Client: A tryptophan stands out in a loop of this site, close to several phenylalanines. The protein is a DUF3303 domain-containing protein from Amaricoccus, and I have an 86-residue minibinder for it.

Target: MKYVMSWKRKRHGTQVEYDEATVRALDLMREWRRPDGVTIHEFVVRAGESGGFAVFETEDLAVVHKATTAFSGFNFHIDPVIDMDRAMAANGVAVEWRDAVV

Starting binder: MDRDRYDDILDALQSLLPAGIFGDPDALADALAELLELLQRSRGDDAPDLPTQAADAVSNEPDLSNPEDIADFMKAIFKFVRKNYR

In silico complex, binder last:
């Protein structure tokens, strides 16, 4: 299944606490291995503000949940999505069914 | 390097952290190359070459296919920028 993920960095505490959390996240990333079974289609950053988006596919979203839990310094949001051609095909079938109901 | 440019570099670095967590090494290498270009453009004509010095202090050209080298490079840049941003 295909998903769009967005993230923003959490902001709380003093500047020292924020900087320490940033260094901690980088230390964790140093030991981190990218999960198997996740295909990244796009990785982009927000224009004019912090954060970004990724388009990815996986058959097991728990693999992504492990990563978003481990890197708790970010707010992650994940939406299930479908490609436009699949959406248009489903729309056509749905309209044909609806119009056939008398 | 002025405070606005330090803030831009720091925001770019922090936006790239999830690319290291989930990203393809090739896409991450492209993003890090863009960040390095930004750091080099920030130094001015006669200003000290502080961003390049931070990269040199981390390694002799990090292996962008190696997660440890990428994390160490990003950490050195973050610490360098925060020390020069007060």
């Amino acid at each position: 299944m295909k998903y769009v993920m967005s993230w923003k960095r959490k902001r709380h505490g003093t500047q020292v606490e924020y900087d320490e959390a940033t260094v901690r996240a980088l230390d964790l990333m140093r030991e981190w291995r990218r999960p198997d079974g996740v295909t990244i289609h796009e990785f982009v950053v927000r224009a004019g503000e912090s954060g970004g988006f990724a388009v990815f596919e996986t058959e097991d979203l728990a693999v992504v949940h492990k990563a978003t839990t481990a890197f708790s310094g970010f707010n992650f949001h994940i939406d299930p999505v479908i490609d436009m051609d699949r959406a248009m095909a489903a729309n056509g079938v749905a309209v044909e069914w609806r119009d056939a109901v008398v | 390097m002025d405070r606005d440019r330090y803030d831009d570099i720091l925001d770019a670095l922090q936006s790239l952290l999830p690319a290291g967590i989930f990203g393809d090494p090739d896409a991450l290498a492209d993003a890090l190359a863009e960040l390095l270009e930004l750091l080099q453009r920030s130094r001015g004509d006669d200003a000290p070459d502080l961003p390049t010095q931070a990269a040199d202090a981390v390694s002799n050209e990090p292996d962008l296919s190696n997660p440890e080298d990428i994390a160490d490079f990003m950490k050195a840049i973050f610490k360098f920028v925060r020390k020069n941003y007060r």

Consultant: That is the target's Trp32, which meets the binder's helix 1. Binder helix 4 lies along a target helix carrying Asp19, Leu26 and Arg30. None of these binders has been made or assayed, so every structure and outcome is a prediction.

Client: The first trial is Ile21Leu. What happens?

Consultant: Binder Ile21 rests against the target's Trp32 and Phe71, and its backbone hydrogen-bonds to Trp32. With leucine, predicted affinity is lower, and the edit is dropped. No reliable pose emerges. Leucine is the same size but branches farther from the backbone, so shape may matter here.

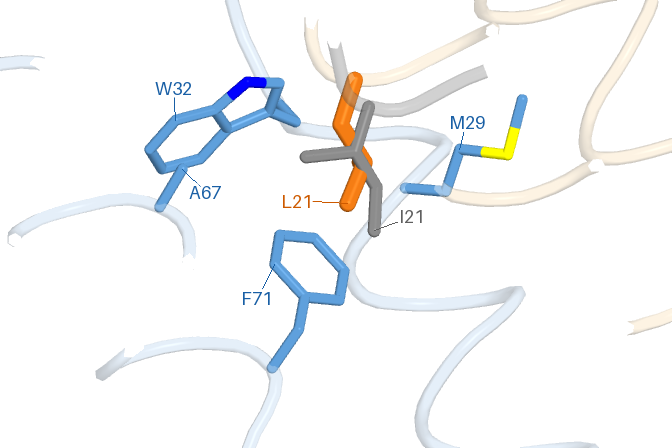
Ile21Leu beside target Trp32 and Phe71, with the old side chain gray, the new one orange and target residues blue. Only one of the repeated predictions is pictured each time, with dashes for its possible hydrogen bonds; the discussion ignores those that don't recur across predictions.

Client: What about Leu17Val with Gly23Tyr?

Consultant: Binder Leu17 touches the target's Leu26, Met29 and Phe74, while Gly23 only grazes Arg34, Ile40 and Phe43. Predicted binding is about the same, so the parent sequence, our best so far, stays. Valine keeps leucine's partners and adds Phe71, and tyrosine leans on Arg34, but binder Ser15 loses a hydrogen bond to target Gly51. Gains and losses may cancel.

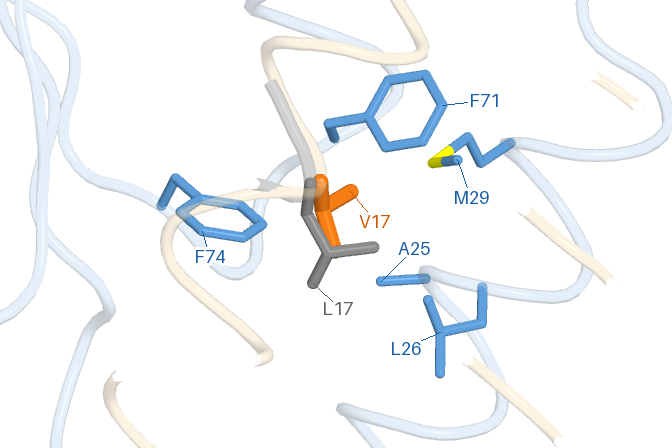
Leu17Val among target Leu26, Met29, Phe71 and Phe74.

Client: And Phe22Tyr with Phe78Tyr?

Consultant: Binder Phe22 sits among the target's Met5, Phe43, Val64 and Ala67, and Phe78 lies on Asp19, Thr22 and Val23. Predicted binding weakens, and neither edit is kept. The complex has no dependable pose. Burying a hydroxyl in the greasy pocket around position 22 could be costly, though either edit may be responsible.

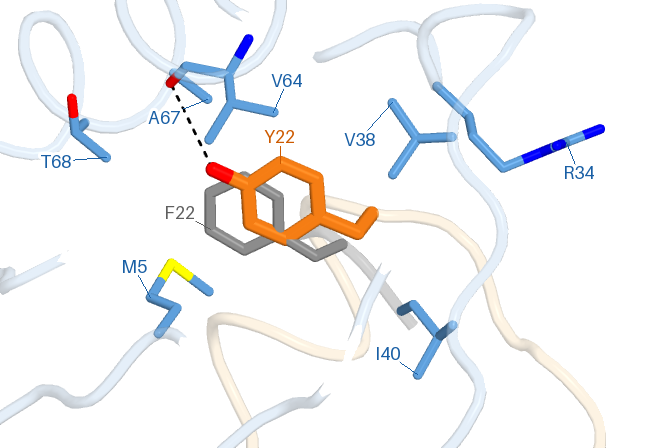
Phe22Tyr with target Met5, Ile40, Val64 and Ala67.

Client: How does Pro18Ile fare?

Consultant: Binder Pro18, in helix 1, contacts the target's Trp7 and Phe74. Predicted affinity is much higher, and this becomes the parent sequence. Isoleucine keeps those partners and reaches Phe43 and Phe76. It probably fills this aromatic hollow better, while restoring the backbone NH that proline denies a helix. Nearby, binder Ser15 loses its hydrogen bonds, while Tyr6 and Asp11 gain bonds to target Asp19 and Ser50, respectively.

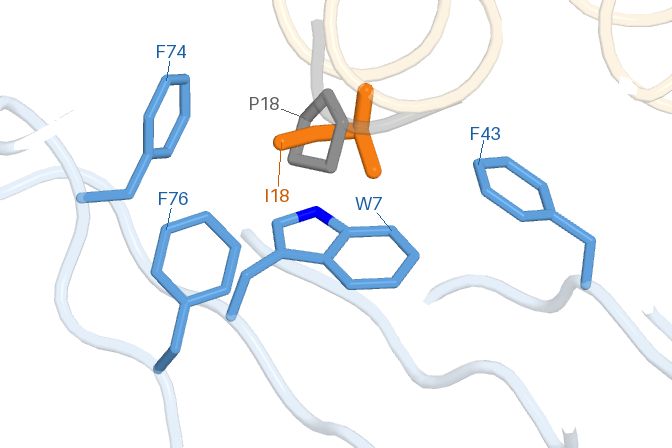
Pro18Ile among target Trp7, Phe43, Phe74 and Phe76.

Client: Next is Asp11Tyr with Phe78Met.

Consultant: Binder Asp11 has that hydrogen bond to target Ser50, and Phe78 covers Asp19, Thr22 and Val23. The pair gives weaker predicted binding and is set aside. Tyrosine touches Ser50 without bonding, and methionine keeps the ring's partners. The lost bond or the more flexible chain could contribute, but this trial cannot separate them.

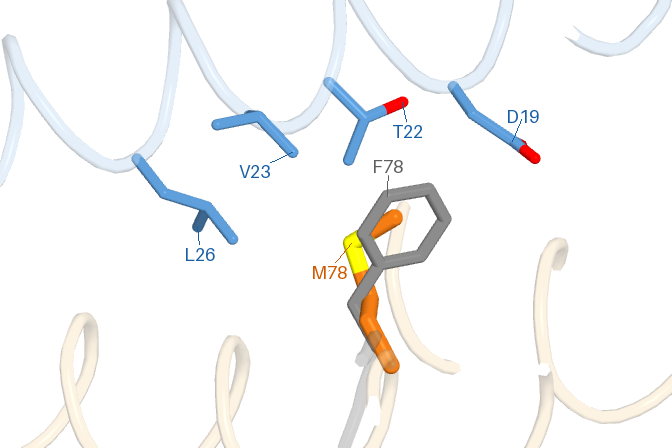
Phe78Met beside target Asp19, Thr22 and Val23.

Client: What do Gln14Met and Leu28Val do?

Consultant: Binder Gln14 lies against the target's Arg9 and Phe74, and Leu28 just brushes Arg34. Predicted affinity hardly moves, so the parent sequence stands. Methionine keeps glutamine's partners, and valine makes no lasting contact. Extra hydrophobicity beside Arg9 seems to offer little, at least in this pairing.

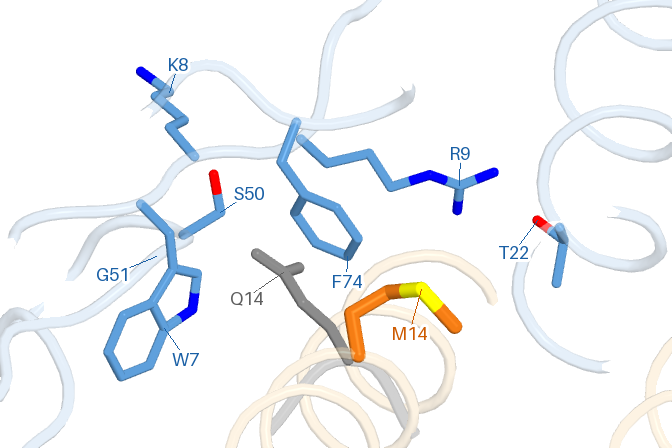
Gln14Met near target Arg9 and Phe74.

Client: And Pro67Asp with Phe78Ala?

Consultant: Binder Pro67 rests on target Arg34, and Phe78 on Asp19, Thr22 and Val23. Predicted affinity falls, and both edits are discarded. Aspartate only skims Arg33 and Arg34, forming no salt bridge despite the opposite charges. Alanine touches Leu26 but gives up the ring's partners. Lost packing at either position could explain the result.

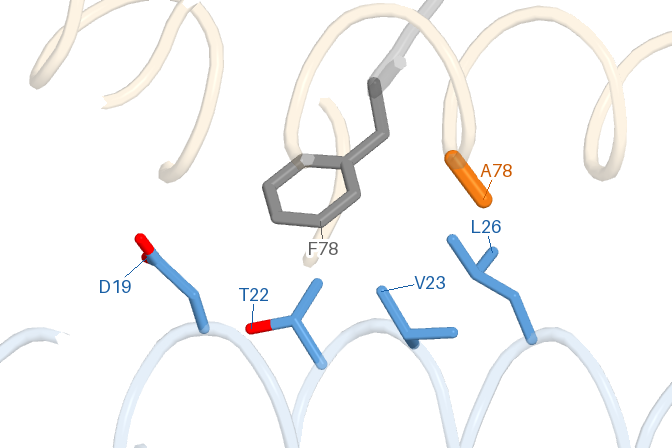
Phe78Ala with target Asp19, Thr22, Val23 and Leu26.

Client: What about Ile21Val alone?

Consultant: Binder Ile21 now contacts the target's Met29, Trp32 and Phe71. Predicted binding is essentially unchanged, and isoleucine stays. Valine preserves those contacts and the backbone bond to Trp32. Unlike leucine, both branch at the beta carbon, which suggests that this shape matters more than length.

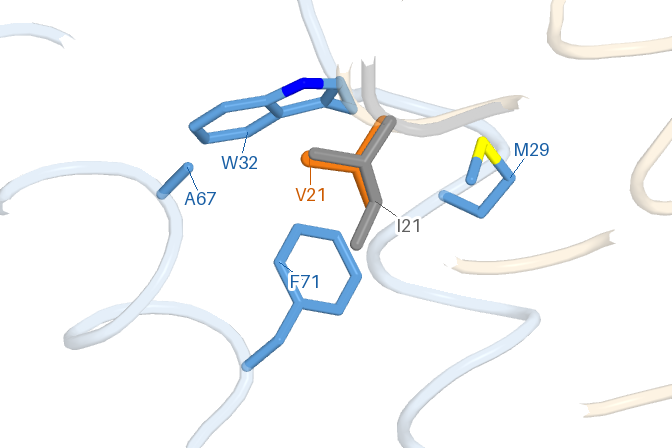
Ile21Val beside target Met29, Trp32 and Phe71.

Client: How about Leu17Tyr with Ala27Phe?

Consultant: Binder Leu17 nestles among the target's Ala25, Met29, Phe71 and Phe74, and Ala27 touches Phe43. Predicted binding is far weaker, so neither is carried forward. There is no trustworthy pose to inspect. A buried hydroxyl at 17 or crowding by a ring at 27 would each be plausible.

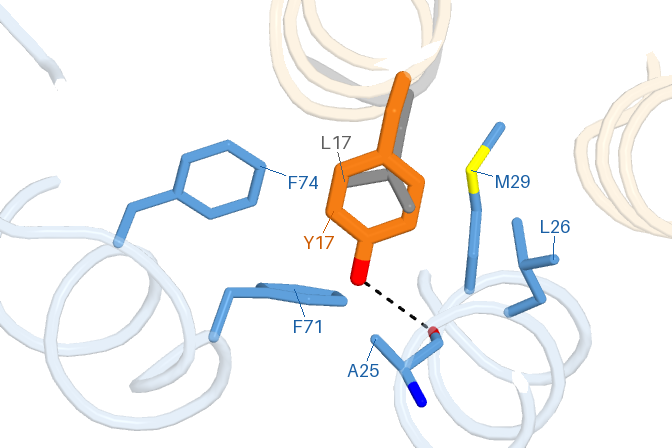
Leu17Tyr with target Ala25, Met29, Phe71 and Phe74.

Client: What comes of Asp24Leu?

Consultant: Binder Asp24, in the loop after helix 1, touches target Ile40. Predicted affinity drops sharply, and aspartate stays. Leucine keeps Ile40 and adds Phe43, yet target Arg34 loses its backbone bonds with binder Gly20 and Leu64 and its contact with Pro67. Aspartate may hold the loop in a shape that supports those distant interactions.

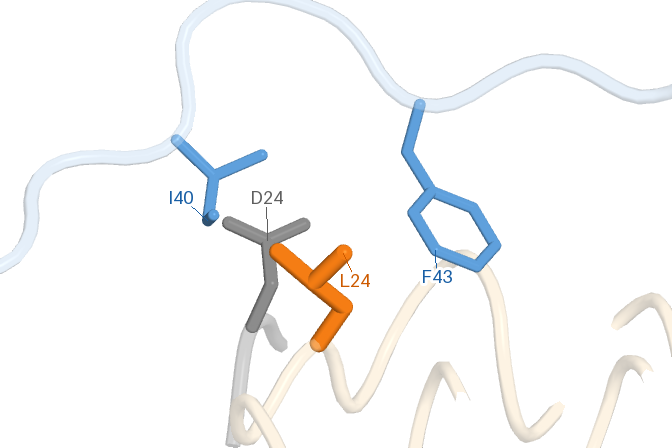
Asp24Leu beside target Ile40 and Phe43.

Client: And Asp11Asn with Gln14Asp?

Consultant: Binder Asp11 hydrogen-bonds to target Ser50, and Gln14 lies against Arg9 and Phe74. Predicted binding is stronger, making this the new parent sequence. Asp14 keeps glutamine's partners and forms a salt bridge with Arg9, while Asn11 simply touches Ser50. The charge pair is a likely contributor, and neutralizing position 11 may avoid repulsion along the helix, but neither edit is tested alone.

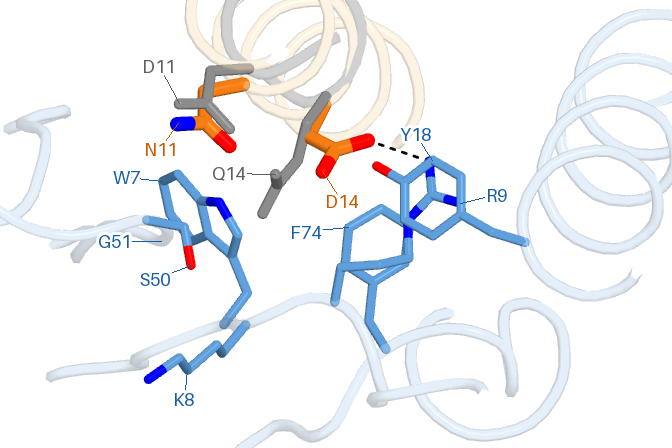
Gln14Asp and Asp11Asn near target Arg9, Ser50 and Phe74.

Client: What about Leu17Phe with Ala27Gly?

Consultant: Binder Leu17 contacts the target's Ala25, Phe71 and Phe74, and Ala27 contacts Phe43. Predicted affinity stays level, and the parent sequence is retained. Phenylalanine adds Leu26 and Met29, while glycine nearly lets go of Phe43, so the effects may offset. A ring can apparently fit at 17, which points to the hydroxyl or Phe27 as the earlier trouble.

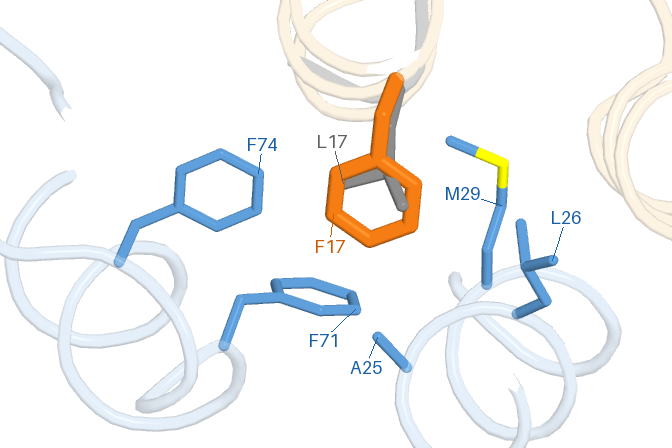
Leu17Phe among target Ala25, Leu26, Met29, Phe71 and Phe74.

Client: And Leu17Met with Ala19Val?

Consultant: Binder Leu17 again starts on target Ala25, Phe71 and Phe74, with Ala19 against Phe43. Here predicted affinity is lower, and the edits are left behind. Methionine trades Ala25 and Phe71 for Leu26 and Met29, and valine still touches Phe43. Binder Phe22 loses target Pro35 and Val64, so one or both edits may nudge helix 1 out of place.

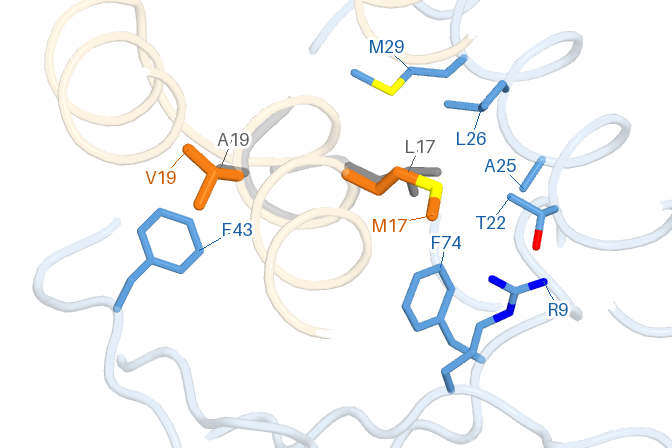
Leu17Met and Ala19Val with target Leu26, Met29, Phe43 and Phe74.

Client: What does Phe78Val do by itself?

Consultant: Binder Phe78 spans the target's Asp19, Thr22 and Val23. Weaker predicted binding follows, so phenylalanine remains. Valine makes only glancing contact with Thr22 and Leu26. It is probably too short to cover this patch, and beta branching also suits a helix poorly.

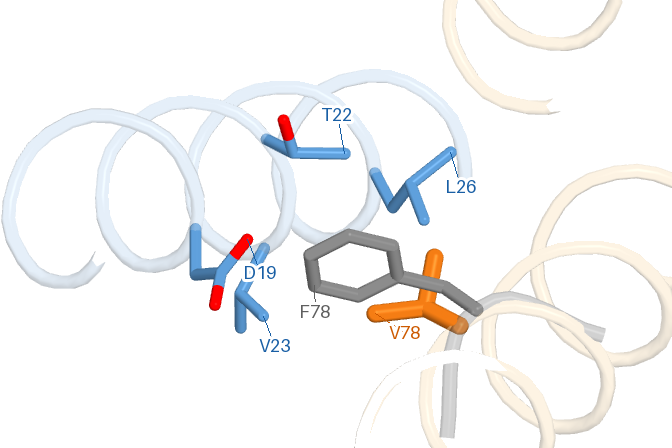
Phe78Val near target Asp19, Thr22, Val23 and Leu26.

Client: And Ile18Val?

Consultant: Binder Ile18 touches the target's Trp7, Phe43, Phe74 and Phe76. Predicted binding is comparable, and the parent sequence keeps isoleucine. Valine loses Phe76 but holds the rest. Reaching Phe76 thus seems dispensable, and the earlier gain may owe more to meeting Phe43 or removing proline.

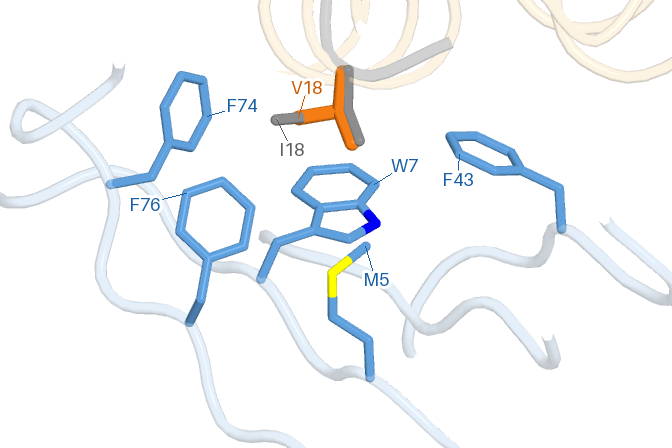
Ile18Val among target Trp7, Phe43, Phe74 and Phe76.

Client: What about Pro67Asn with Phe78His?

Consultant: Binder Pro67 leans on target Arg34, and Phe78 on Asp19, Thr22 and Val23. Predicted affinity rises, and both edits enter the parent sequence. Asn67 touches Met29 and hydrogen-bonds to Arg34 and the backbone of Trp32. His78 keeps a ring against Asp19 and Thr22 and hydrogen-bonds to Asp19. Both seem to suit these polar surroundings, though their shares of the gain are unknown.

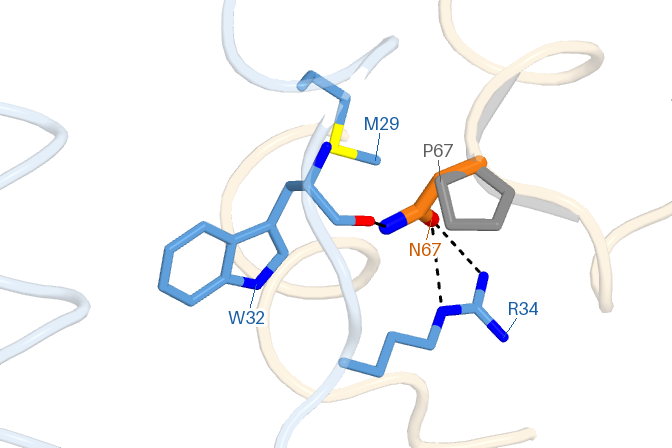
Pro67Asn beside target Met29, Trp32 and Arg34.

Client: Which design is best overall?

Consultant: That last one, carrying Asp11Asn, Gln14Asp, Pro18Ile, Pro67Asn and Phe78His. Its predicted binding is much stronger than the starting binder's, and its modelled interface is confident.

Final binder: MDRDRYDDILNALDSLLIAGIFGDPDALADALAELLELLQRSRGDDAPDLPTQAADAVSNEPDLSNNEDIADFMKAIHKFVRKNYR

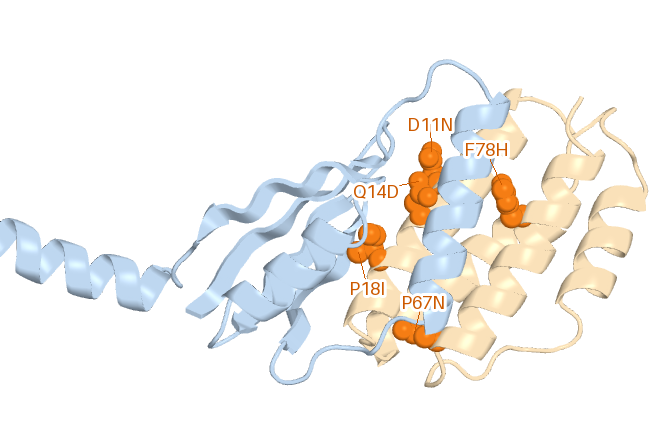
The whole final complex, with the target pale blue, the binder pale orange and side chains that differ from the start as orange spheres.

Client: So what does this target want from a binder?

Consultant: The predictions favor a hydrophobic core on binder helix 1. That means isoleucine or valine at 18 against target Trp7, Phe43 and Phe74, and the same beta-branched shape at 21 against Trp32 and Phe71. Binder Phe22 fills the pocket by target Met5 and Val64, while position 17 takes leucine and, in paired edits, tolerates valine or phenylalanine.

Around that core they favor polar partners, each introduced as part of a pair: binder Asp14 facing target Arg9 with Asn11 nearby, Asn67 bonding to the Trp32 loop, and His78 bonding to Asp19. Helix 4 also retains salt bridges from binder Glu68 and Asp72 to target Arg30, and from Lys75 to Asp27.

They disfavor proline at binder position 18, leucine at 21 or 24, and small side chains at 78. Tyrosine at 17 or 22 and bulk at 19 or 27 are suspect, though seen only in pairs. Added hydrophobic contact is not enough, especially where the hydrogen bonds to target Arg34 are lost.